Stepwise changes to a nanobody modelled against a Pedobacter carboxypeptidase family protein

The target is a carboxypeptidase family protein from Pedobacter, and the chain shown may be one domain of it: MKKLSIQFLAAVGLMAGLFAFQSAKDGAIQGTVVPAEGASVVMAISGRDTVRAEINTGAFMLSKVKPGTYTVWFKGIAPYKDTSVEAVAVVEGSTTDVGAVKLLQ
The binder is a nanobody of 122 residues, and its starting sequence is: QVQLQESGGGLVQAGGSLRLSCAASGTISRYNRMGWYRQAPGKEREFVATISRGGSTDYADSVKGRFTISRDNAKNTVYLQMNSLKPEDTAVYYCAVIPGDSARDEEYFWYWGQGTQVTVSS

The predicted pose of the binder on its target:
Amino acid sequence: MKKLSIQFLAAVGLMAGLFAFQSAKDGAIQGTVVPAEGASVVMAISGRDTVRAEINTGAFMLSKVKPGTYTVWFKGIAPYKDTSVEAVAVVEGSTTDVGAVKLLQ
Amino acid sequence: QVQLQESGGGLVQAGGSLRLSCAASGTISRYNRMGWYRQAPGKEREFVATISRGGSTDYADSVKGRFTISRDNAKNTVYLQMNSLKPEDTAVYYCAVIPGDSARDEEYFWYWGQGTQVTVSS
């Protein structure tokens, strides 16, 4: 009886853990670019995990980003070059702010 | 930025072969994955193949076993060897590049070539 109950509780806990893990809350990445019109697209890349947003007013938000470590790429608008920010950590339930990203020519 | 120039397209009979080339210039060193898409008249552009700087490849199911992607890192050039060509391979073939290593969706590819026509006659 106790042995069966323990196995049942462990199985339920494992399934609940798997569902919670599969539905784990995502994080987000935000920031700005300087100058505000210097980049058109932002992408966060971690292996096969990629999230994209457009930059329309110099501010951006990448939503529903799985936890992990990302390289955040900015597609420059001429004369500004493409830029990246390395080692951006994303944890569930949090927004990581990369600050103001200075675009280079 | 990055400029891409395709070459090697043309007219070929079914069962034949063609080799496409795509030469990249500009600030290419940060762009790890290069590849090919194609678009037939009246159809959406579709993924064909990609290759990383380290040689890792990915192919659409429709071309596996017939097409081979390769690259020469010293020349910043990617190649598509197309064998056993079929009329359904007729399309404009586009070279493209992505920052980082991985994605098939064309919206993640930042730079594209002008395209080269491949026509496979029966």

Both chains are numbered sequentially from the first residue shown, so the nanobody numbers do not follow an antibody scheme. The complexes described here are computer models, and every rise or fall in binding is judged from those models, not from an experiment.

The modelled site on the target combines strands and loops. Val41, Met43, Ile45, Thr50, Arg52, Trp73, Phe74, Lys75, Gly76 and Thr83 lie in strands; Gly47, Arg48, Ile77, Ala78, Tyr80, Lys81 and Asp82 lie in loops. The surface is therefore largely nonpolar and aromatic around Met43, Ile45, Trp73 and Phe74, with charged groups at Arg52, Lys75 and Asp82.

In the starting model, the binder's third loop (CDR3) supplies most of the contact. Binder Pro99 rests against target Met43 and Trp73, Tyr108 covers Met43, Thr50 and Arg52, and Glu107 lies on Arg52. Trp110 spans Met43, Trp73, Phe74, Lys75 and Asp82, and its backbone hydrogen-bonds to Lys75. Tyr111 contacts Lys75 and Asp82. From the first loop (CDR1), Arg30 and Tyr31 both reach Trp73; Arg30 also pairs with Glu86 and Ser84, and Tyr31 hydrogen-bonds to Asp82. Framework residue Gln1 hydrogen-bonds to the backbone of Tyr80.

The first step is P99F, in CDR3. Pro99 sits against target Met43 and Trp73, and the change puts a large aromatic ring in place of a compact side chain. Computed binding goes down, and the starting sequence remains the working design. The model of the variant is too uncertain to show where Phe99 settles. Both residues are nonpolar, so the added size is the likelier problem.

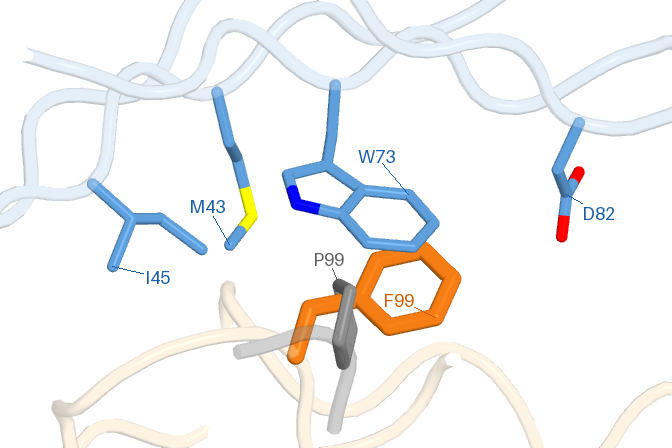
Close-up of P99F laid onto the earlier design's pose, with the old side chain in gray, the new one in orange and target residues Met43, Ile45, Trp73 and Asp82 in blue. Each close-up shows one of several predicted models, with close polar atoms joined by dashes; the text counts only contacts that most of the models share.

The next step is Y108V, also in CDR3. Tyr108 contacts Met43, Thr50 and Arg52 of the target. With valine there, computed binding goes down, and the working design does not change. No new contacts can be read with confidence. Valine is smaller and has no ring, so in this version of the loop it probably covers less of the target.

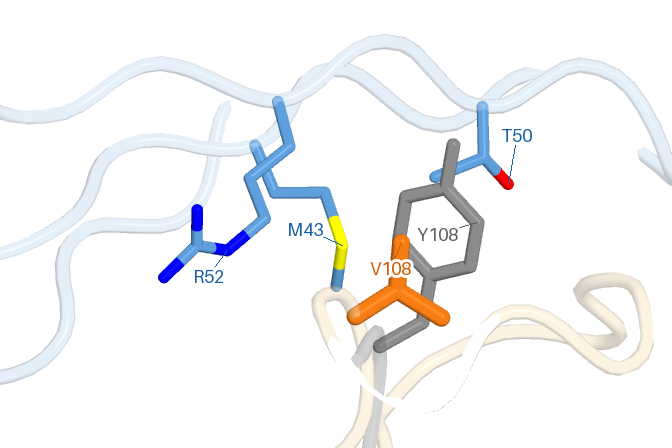
Close-up of Y108V with target residues Met43, Thr50 and Arg52.

Two changes come together in the following step: R30V in CDR1 and P99I in CDR3. Arg30 touches Trp73, hydrogen-bonds to Ser84 and forms a salt bridge with Glu86, while Pro99 rests on Met43 and Trp73. The pair sends computed binding down and is not kept. Neither new side chain has a dependable placement in the model. Valine has no charge with which to replace the salt bridge to Glu86, which may contribute, but the two effects cannot be separated.

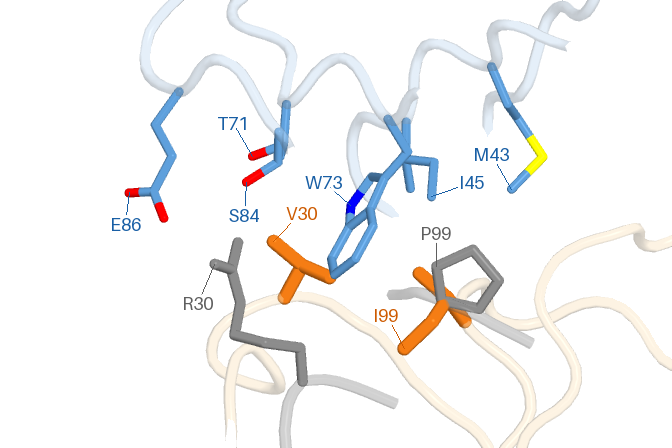
Close-up of R30V and P99I with target residues Met43, Ile45, Thr71, Trp73, Ser84 and Glu86.

Another pair follows within CDR3, G100L with E107Q. Gly100 makes only slight contact with target Ile45 and Trp73, and Glu107 lies against Arg52. Computed binding again goes down, leaving the working design as it was. The predicted complex is not clear enough to assign contacts to Leu100 or Gln107. Leucine is much bulkier than glycine and may not fit where Gly100 sits, though this step cannot isolate it from E107Q.

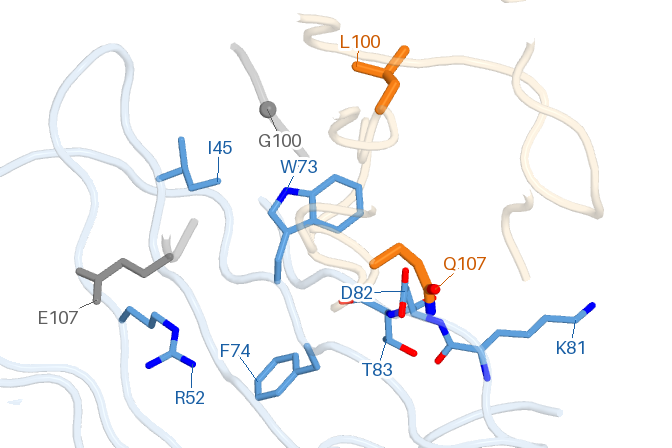
Close-up of G100L and E107Q laid onto the earlier design's pose, with target residues Ile45, Arg52, Trp73, Phe74, Lys81, Asp82 and Thr83.

R30S and Y111R are then made together. Arg30 has the contacts with Trp73, Ser84 and Glu86 already described; Tyr111, near the end of CDR3, touches Lys75 and Asp82 and hydrogen-bonds to Asp82. The outcome is a drop in computed binding, so both residues stay as they were. The new contacts are unresolved. Serine cannot keep the charge pairing with Glu86, and Arg111 brings a positive charge close to Lys75; either could plausibly hurt.

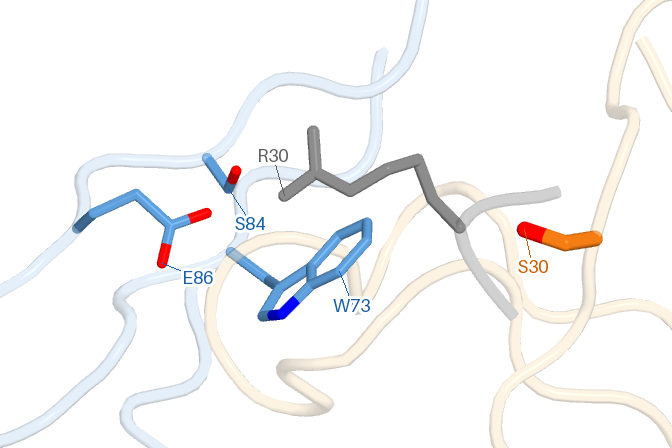
Close-up of R30S laid onto the earlier design's pose, with target residues Trp73, Ser84 and Glu86.

The next step changes two CDR3 residues that have no steady contact with the target, through I98G and D101N. Computed binding goes up, and the double variant becomes the working design. Gly98 still has no steady contact, but Asn101 now lightly meets target Ile45 and Gly47, and the unchanged Pro99 gains contact with Ile45. Asparagine stays polar without aspartate's negative charge, which may suit this uncharged patch. How much each change contributes is unknown.

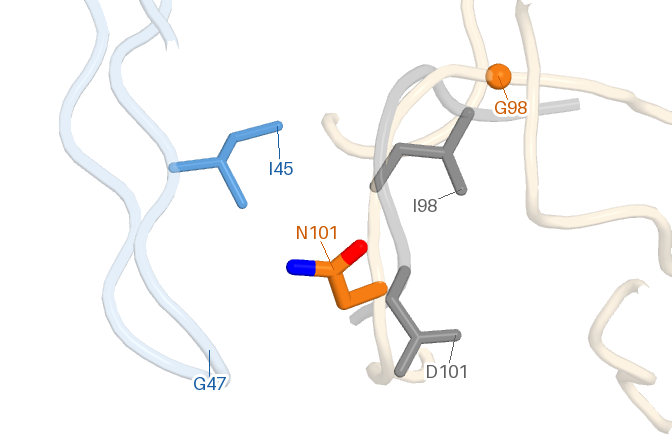
Close-up of I98G and D101N with target residues Ile45 and Gly47.

On this new background, Y31I is combined with P99F. Tyr31 contacts Trp73 and Asp82 and hydrogen-bonds to Asp82; Pro99 now rests on Ile45 and Trp73. Computed binding goes down sharply, and the pair is dropped. The modelled pose is too doubtful to give contacts for either new residue. Isoleucine cannot make tyrosine's side-chain hydrogen bond to Asp82, but the size of the fall cannot be divided between the two positions.

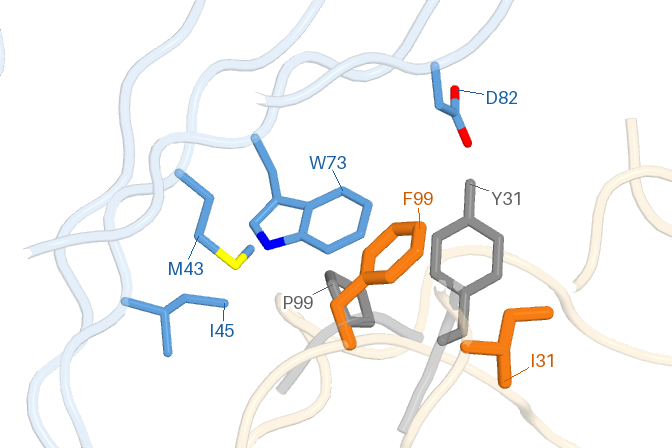
Close-up of Y31I and P99F laid onto the earlier design's pose, with target residues Met43, Ile45, Trp73 and Asp82.

Tyr31 changes again in the step that follows, this time as Y31E alongside E107Y. The old Tyr31 contacts Trp73 and Asp82, and the old Glu107 lies on Arg52. Computed binding goes down, so the working design stands. Glu31 keeps only a slight touch on Trp73, while Tyr107 still covers Arg52. Nearby, Ser29 gains contact with Trp73, but Arg30 loses both its contact there and its hydrogen bond to the backbone of Asp82. A negative charge at position 31 would be expected to sit poorly near Asp82, although E107Y may also play a part.

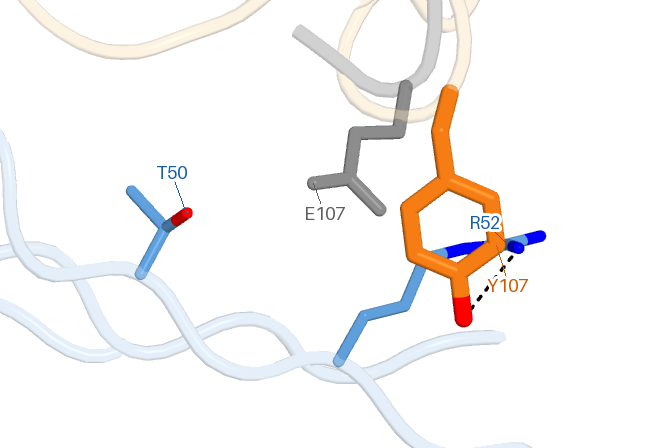
Close-up of E107Y with target residues Thr50 and Arg52.

S102G and Y108V come next, both in CDR3. In the working design Ser102 hydrogen-bonds to target Arg48, and Tyr108 hydrogen-bonds to the backbone of Arg48 and rests on Thr50. Computed binding goes up, and both changes are carried forward. Yet the new residues do less at the surface: Gly102 grazes Thr50 and Val108 grazes Met43. The contacts therefore do not explain the gain. Y108V lowered the prediction when made alone on the starting sequence, so its effect seems to depend on S102G, on the altered loop, or on both.

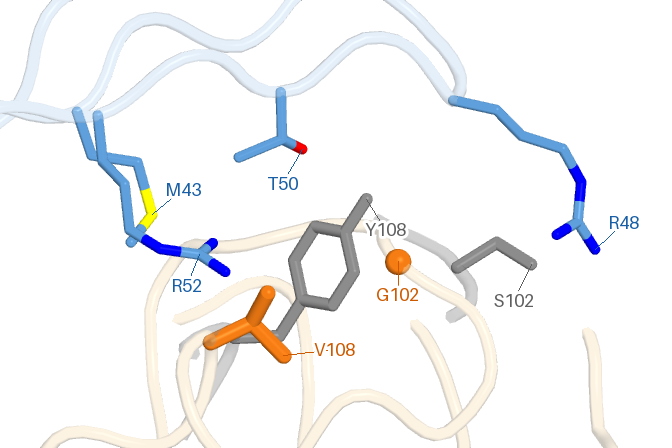
Close-up of S102G and Y108V with target residues Met43, Arg48, Thr50 and Arg52.

Next, N101D is paired with W110L. Asn101 now contacts Ile45, Gly47 and Arg48 and hydrogen-bonds to the backbone of Gly47, while Trp110 spans Met43, Trp73, Phe74, Lys75 and Asp82, with a backbone hydrogen bond to Lys75. Computed binding goes a long way down, and neither change is retained. Asp101 keeps contact only with Gly47. Leu110 keeps Met43, Trp73 and the backbone bond, but loses Phe74, Asp82 and the side-chain contact with Lys75. Elsewhere, Arg30 gains a hydrogen bond to Ser84 and Val108 gains contact with Thr50, while Glu107 loses a salt bridge with Arg52. The missing aromatic ring at position 110 is a likely contributor, but N101D is not ruled out.

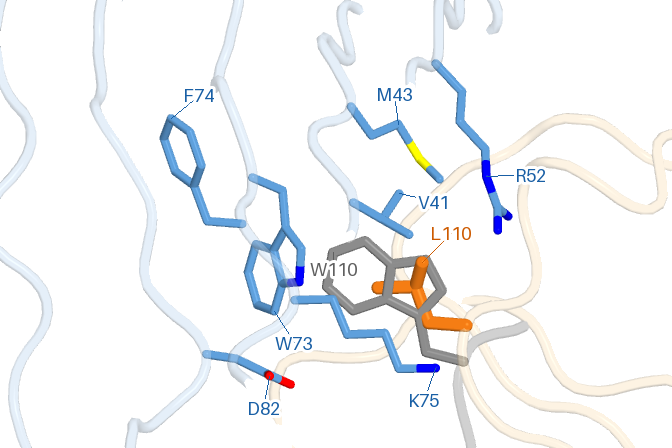
Close-up of W110L with target residues Val41, Met43, Arg52, Trp73, Phe74, Lys75 and Asp82.

The same position is then changed on its own, by W110F. Trp110 has the broad set of contacts just described. Computed binding goes up, and Phe110 enters the working design. The new side chain keeps every one of those contacts, including the backbone bond to Lys75, and adds Val41. Pro99 also gains Met43, and the backbones of Glu107 and Phe109 each gain a hydrogen bond to Arg52. Phenylalanine is smaller than tryptophan but still aromatic and nonpolar, which appears to suit this patch.

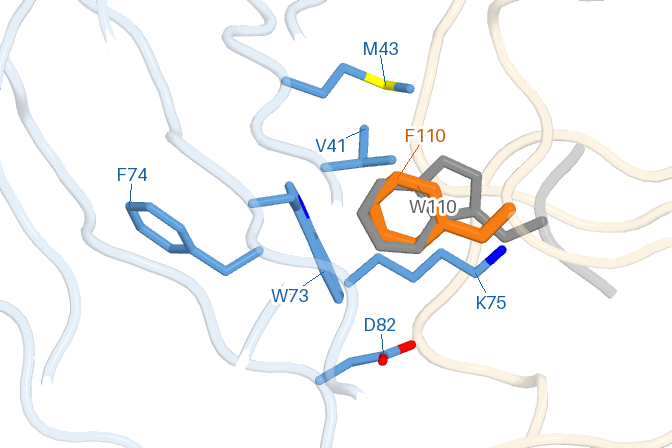
Close-up of W110F with target residues Val41, Met43, Trp73, Phe74, Lys75 and Asp82.

E107Q is now tried alone. Glu107 lies against Arg52 and also hydrogen-bonds to it through its backbone. Computed binding stays about level, so the change is not adopted. Gln107 keeps the backbone hydrogen bond but loses the side-chain contact. The negative charge here thus seems to matter little to the prediction, perhaps because the backbone bond survives.

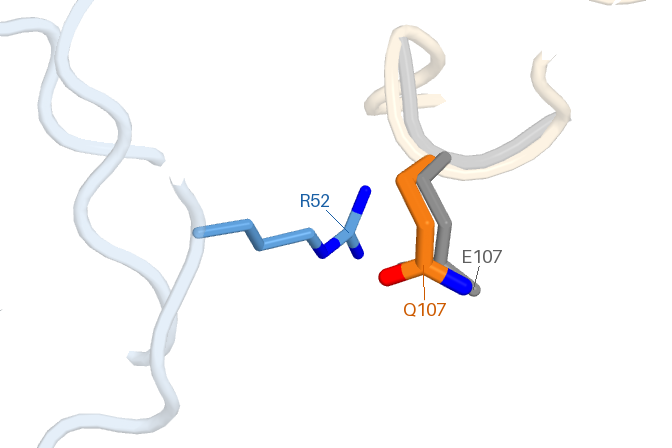
Close-up of E107Q with target residue Arg52.

The following step is G100A, which adds a single methyl group. Gly100 lightly touches Met43, Ile45 and Thr50. Computed binding goes down, and glycine is kept. Ala100 touches the same three residues, but its neighbors lose ground: Pro99 no longer reaches Met43, Glu107 loses its side-chain contact with Arg52, and Phe109 loses its backbone hydrogen bond to Arg52. Even this small increase in size may disturb the loop.

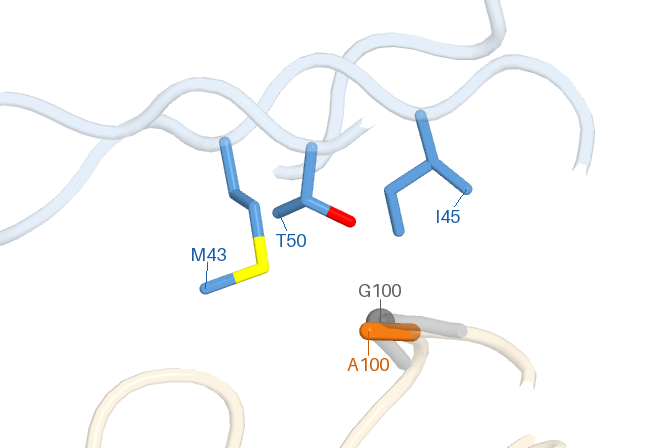
Close-up of G100A with target residues Met43, Ile45 and Thr50.

P99F returns, now together with F109G. Pro99 contacts Met43, Ile45 and Trp73, and Phe109 hydrogen-bonds to Arg52 through its backbone. Computed binding goes down steeply, and the working design is unchanged. The model gives no trustworthy position for either new residue. The larger ring at position 99 may again be part of the cause; the share due to F109G is unknown.

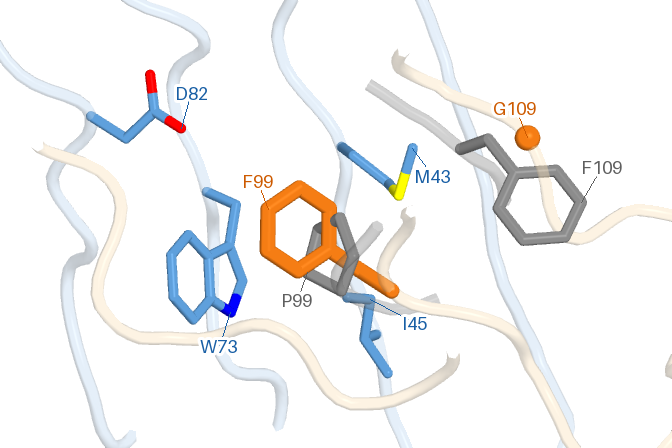
Close-up of P99F and F109G laid onto the earlier design's pose, with target residues Met43, Ile45, Trp73 and Asp82.

Another pair, P99G and F110L, alters two neighboring contact points. Pro99 touches Met43, Ile45 and Trp73; Phe110 covers Val41, Met43, Trp73, Phe74, Lys75 and Asp82 and bonds to Lys75 through its backbone. The prediction is a large fall in computed binding, and the pair is set aside. Where the new residues lie is unclear. Glycine offers almost no side chain and leucine no aromatic ring, so both probably give up contact.

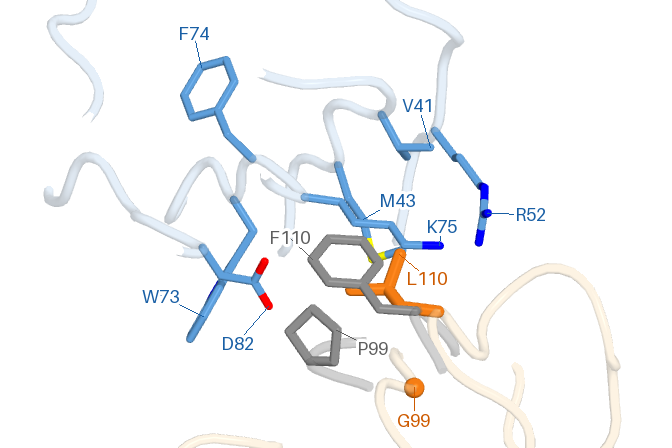
Close-up of P99G and F110L laid onto the earlier design's pose, with target residues Val41, Met43, Arg52, Trp73, Phe74, Lys75 and Asp82.

P99R is made as a single change. The proline it replaces has the same three partners, Met43, Ile45 and Trp73. Computed binding goes far down, and Pro99 stays. The variant's contacts cannot be read reliably. A long, charged side chain is probably a poor match for this mostly nonpolar spot.

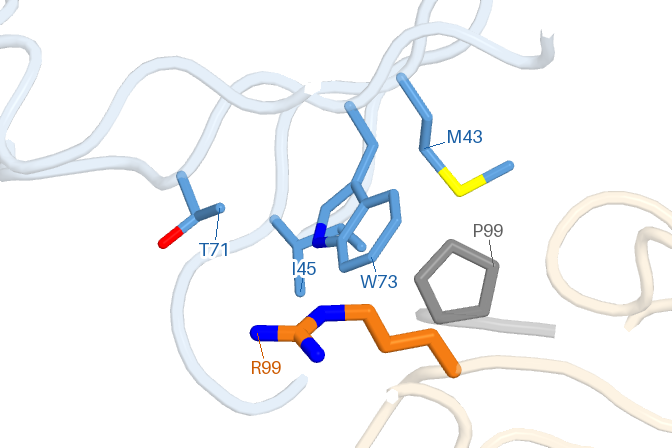
Close-up of P99R with target residues Met43, Ile45, Thr71 and Trp73.

The same P99R is then joined by F110I. Pro99 and Phe110 have the contacts given above, including the backbone bond from position 110 to Lys75. Computed binding once more goes far down, and neither change is kept. The interface is again poorly defined in the model. P99R alone already gave a large fall, so this step says little about isoleucine, beyond that it does not rescue the arginine.

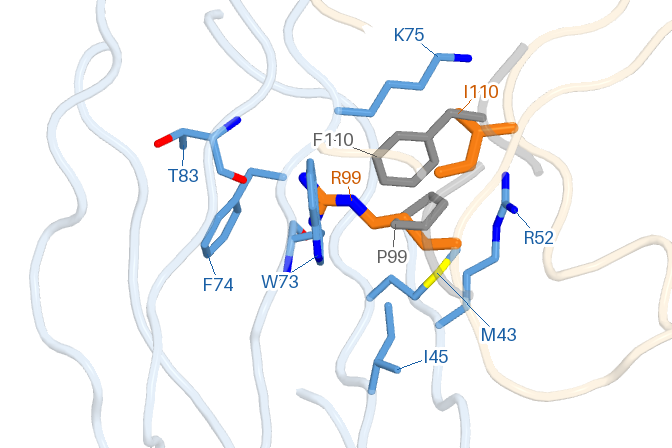
Close-up of P99R and F110I laid onto the earlier design's pose, with target residues Met43, Ile45, Arg52, Trp73, Phe74, Lys75 and Thr83.

The best design overall is the one reached with W110F. It differs from the start by I98G, D101N, S102G, Y108V and W110F, and its computed binding is far up on the starting sequence. Its predicted interface is only moderately confident, and whether it binds in reality is unknown. Its sequence is: QVQLQESGGGLVQAGGSLRLSCAASGTISRYNRMGWYRQAPGKEREFVATISRGGSTDYADSVKGRFTISRDNAKNTVYLQMNSLKPEDTAVYYCAVGPGNGARDEEVFFYWGQGTQVTVSS

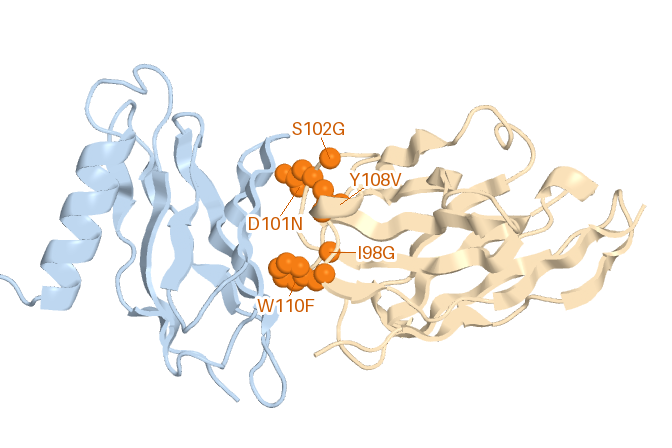
The whole final complex, with the target in pale blue, the binder in pale orange and the side chains that differ from the start as orange spheres.

Taken together, the predictions favor a binder that meets the strand surface with a compact, nonpolar CDR3. Position 99 contacts Met43, Ile45 and Trp73, and proline is the best residue tried there. Phenylalanine and arginine each lower computed binding on their own; isoleucine and glycine appear only in losing pairs. Position 100 favors glycine: alanine alone is worse, and leucine is worse alongside E107Q. Position 110 favors an aromatic side chain across Val41, Met43, Trp73 and Phe74, with phenylalanine ahead of tryptophan. Leucine and isoleucine there belong only to losing pairs, so the case against them is suggestive.

Around these points the evidence is softer. Asparagine at position 101 suits Ile45 and Gly47 in the model, but it arrived with I98G, and its reversal was tested only with W110L. S102G and Y108V are favored as a pair on the altered loop, not as separate rules. At position 107, glutamine does about as well as glutamate, so a charge facing Arg52 seems optional. Arg30, Tyr31 and Tyr111 contact Trp73, Lys75 and Asp82 in the best model, and every change to them came in a losing pair; keeping them is the cautious choice. The clearest things to avoid are bulk or charge at position 99 and any added side chain at position 100.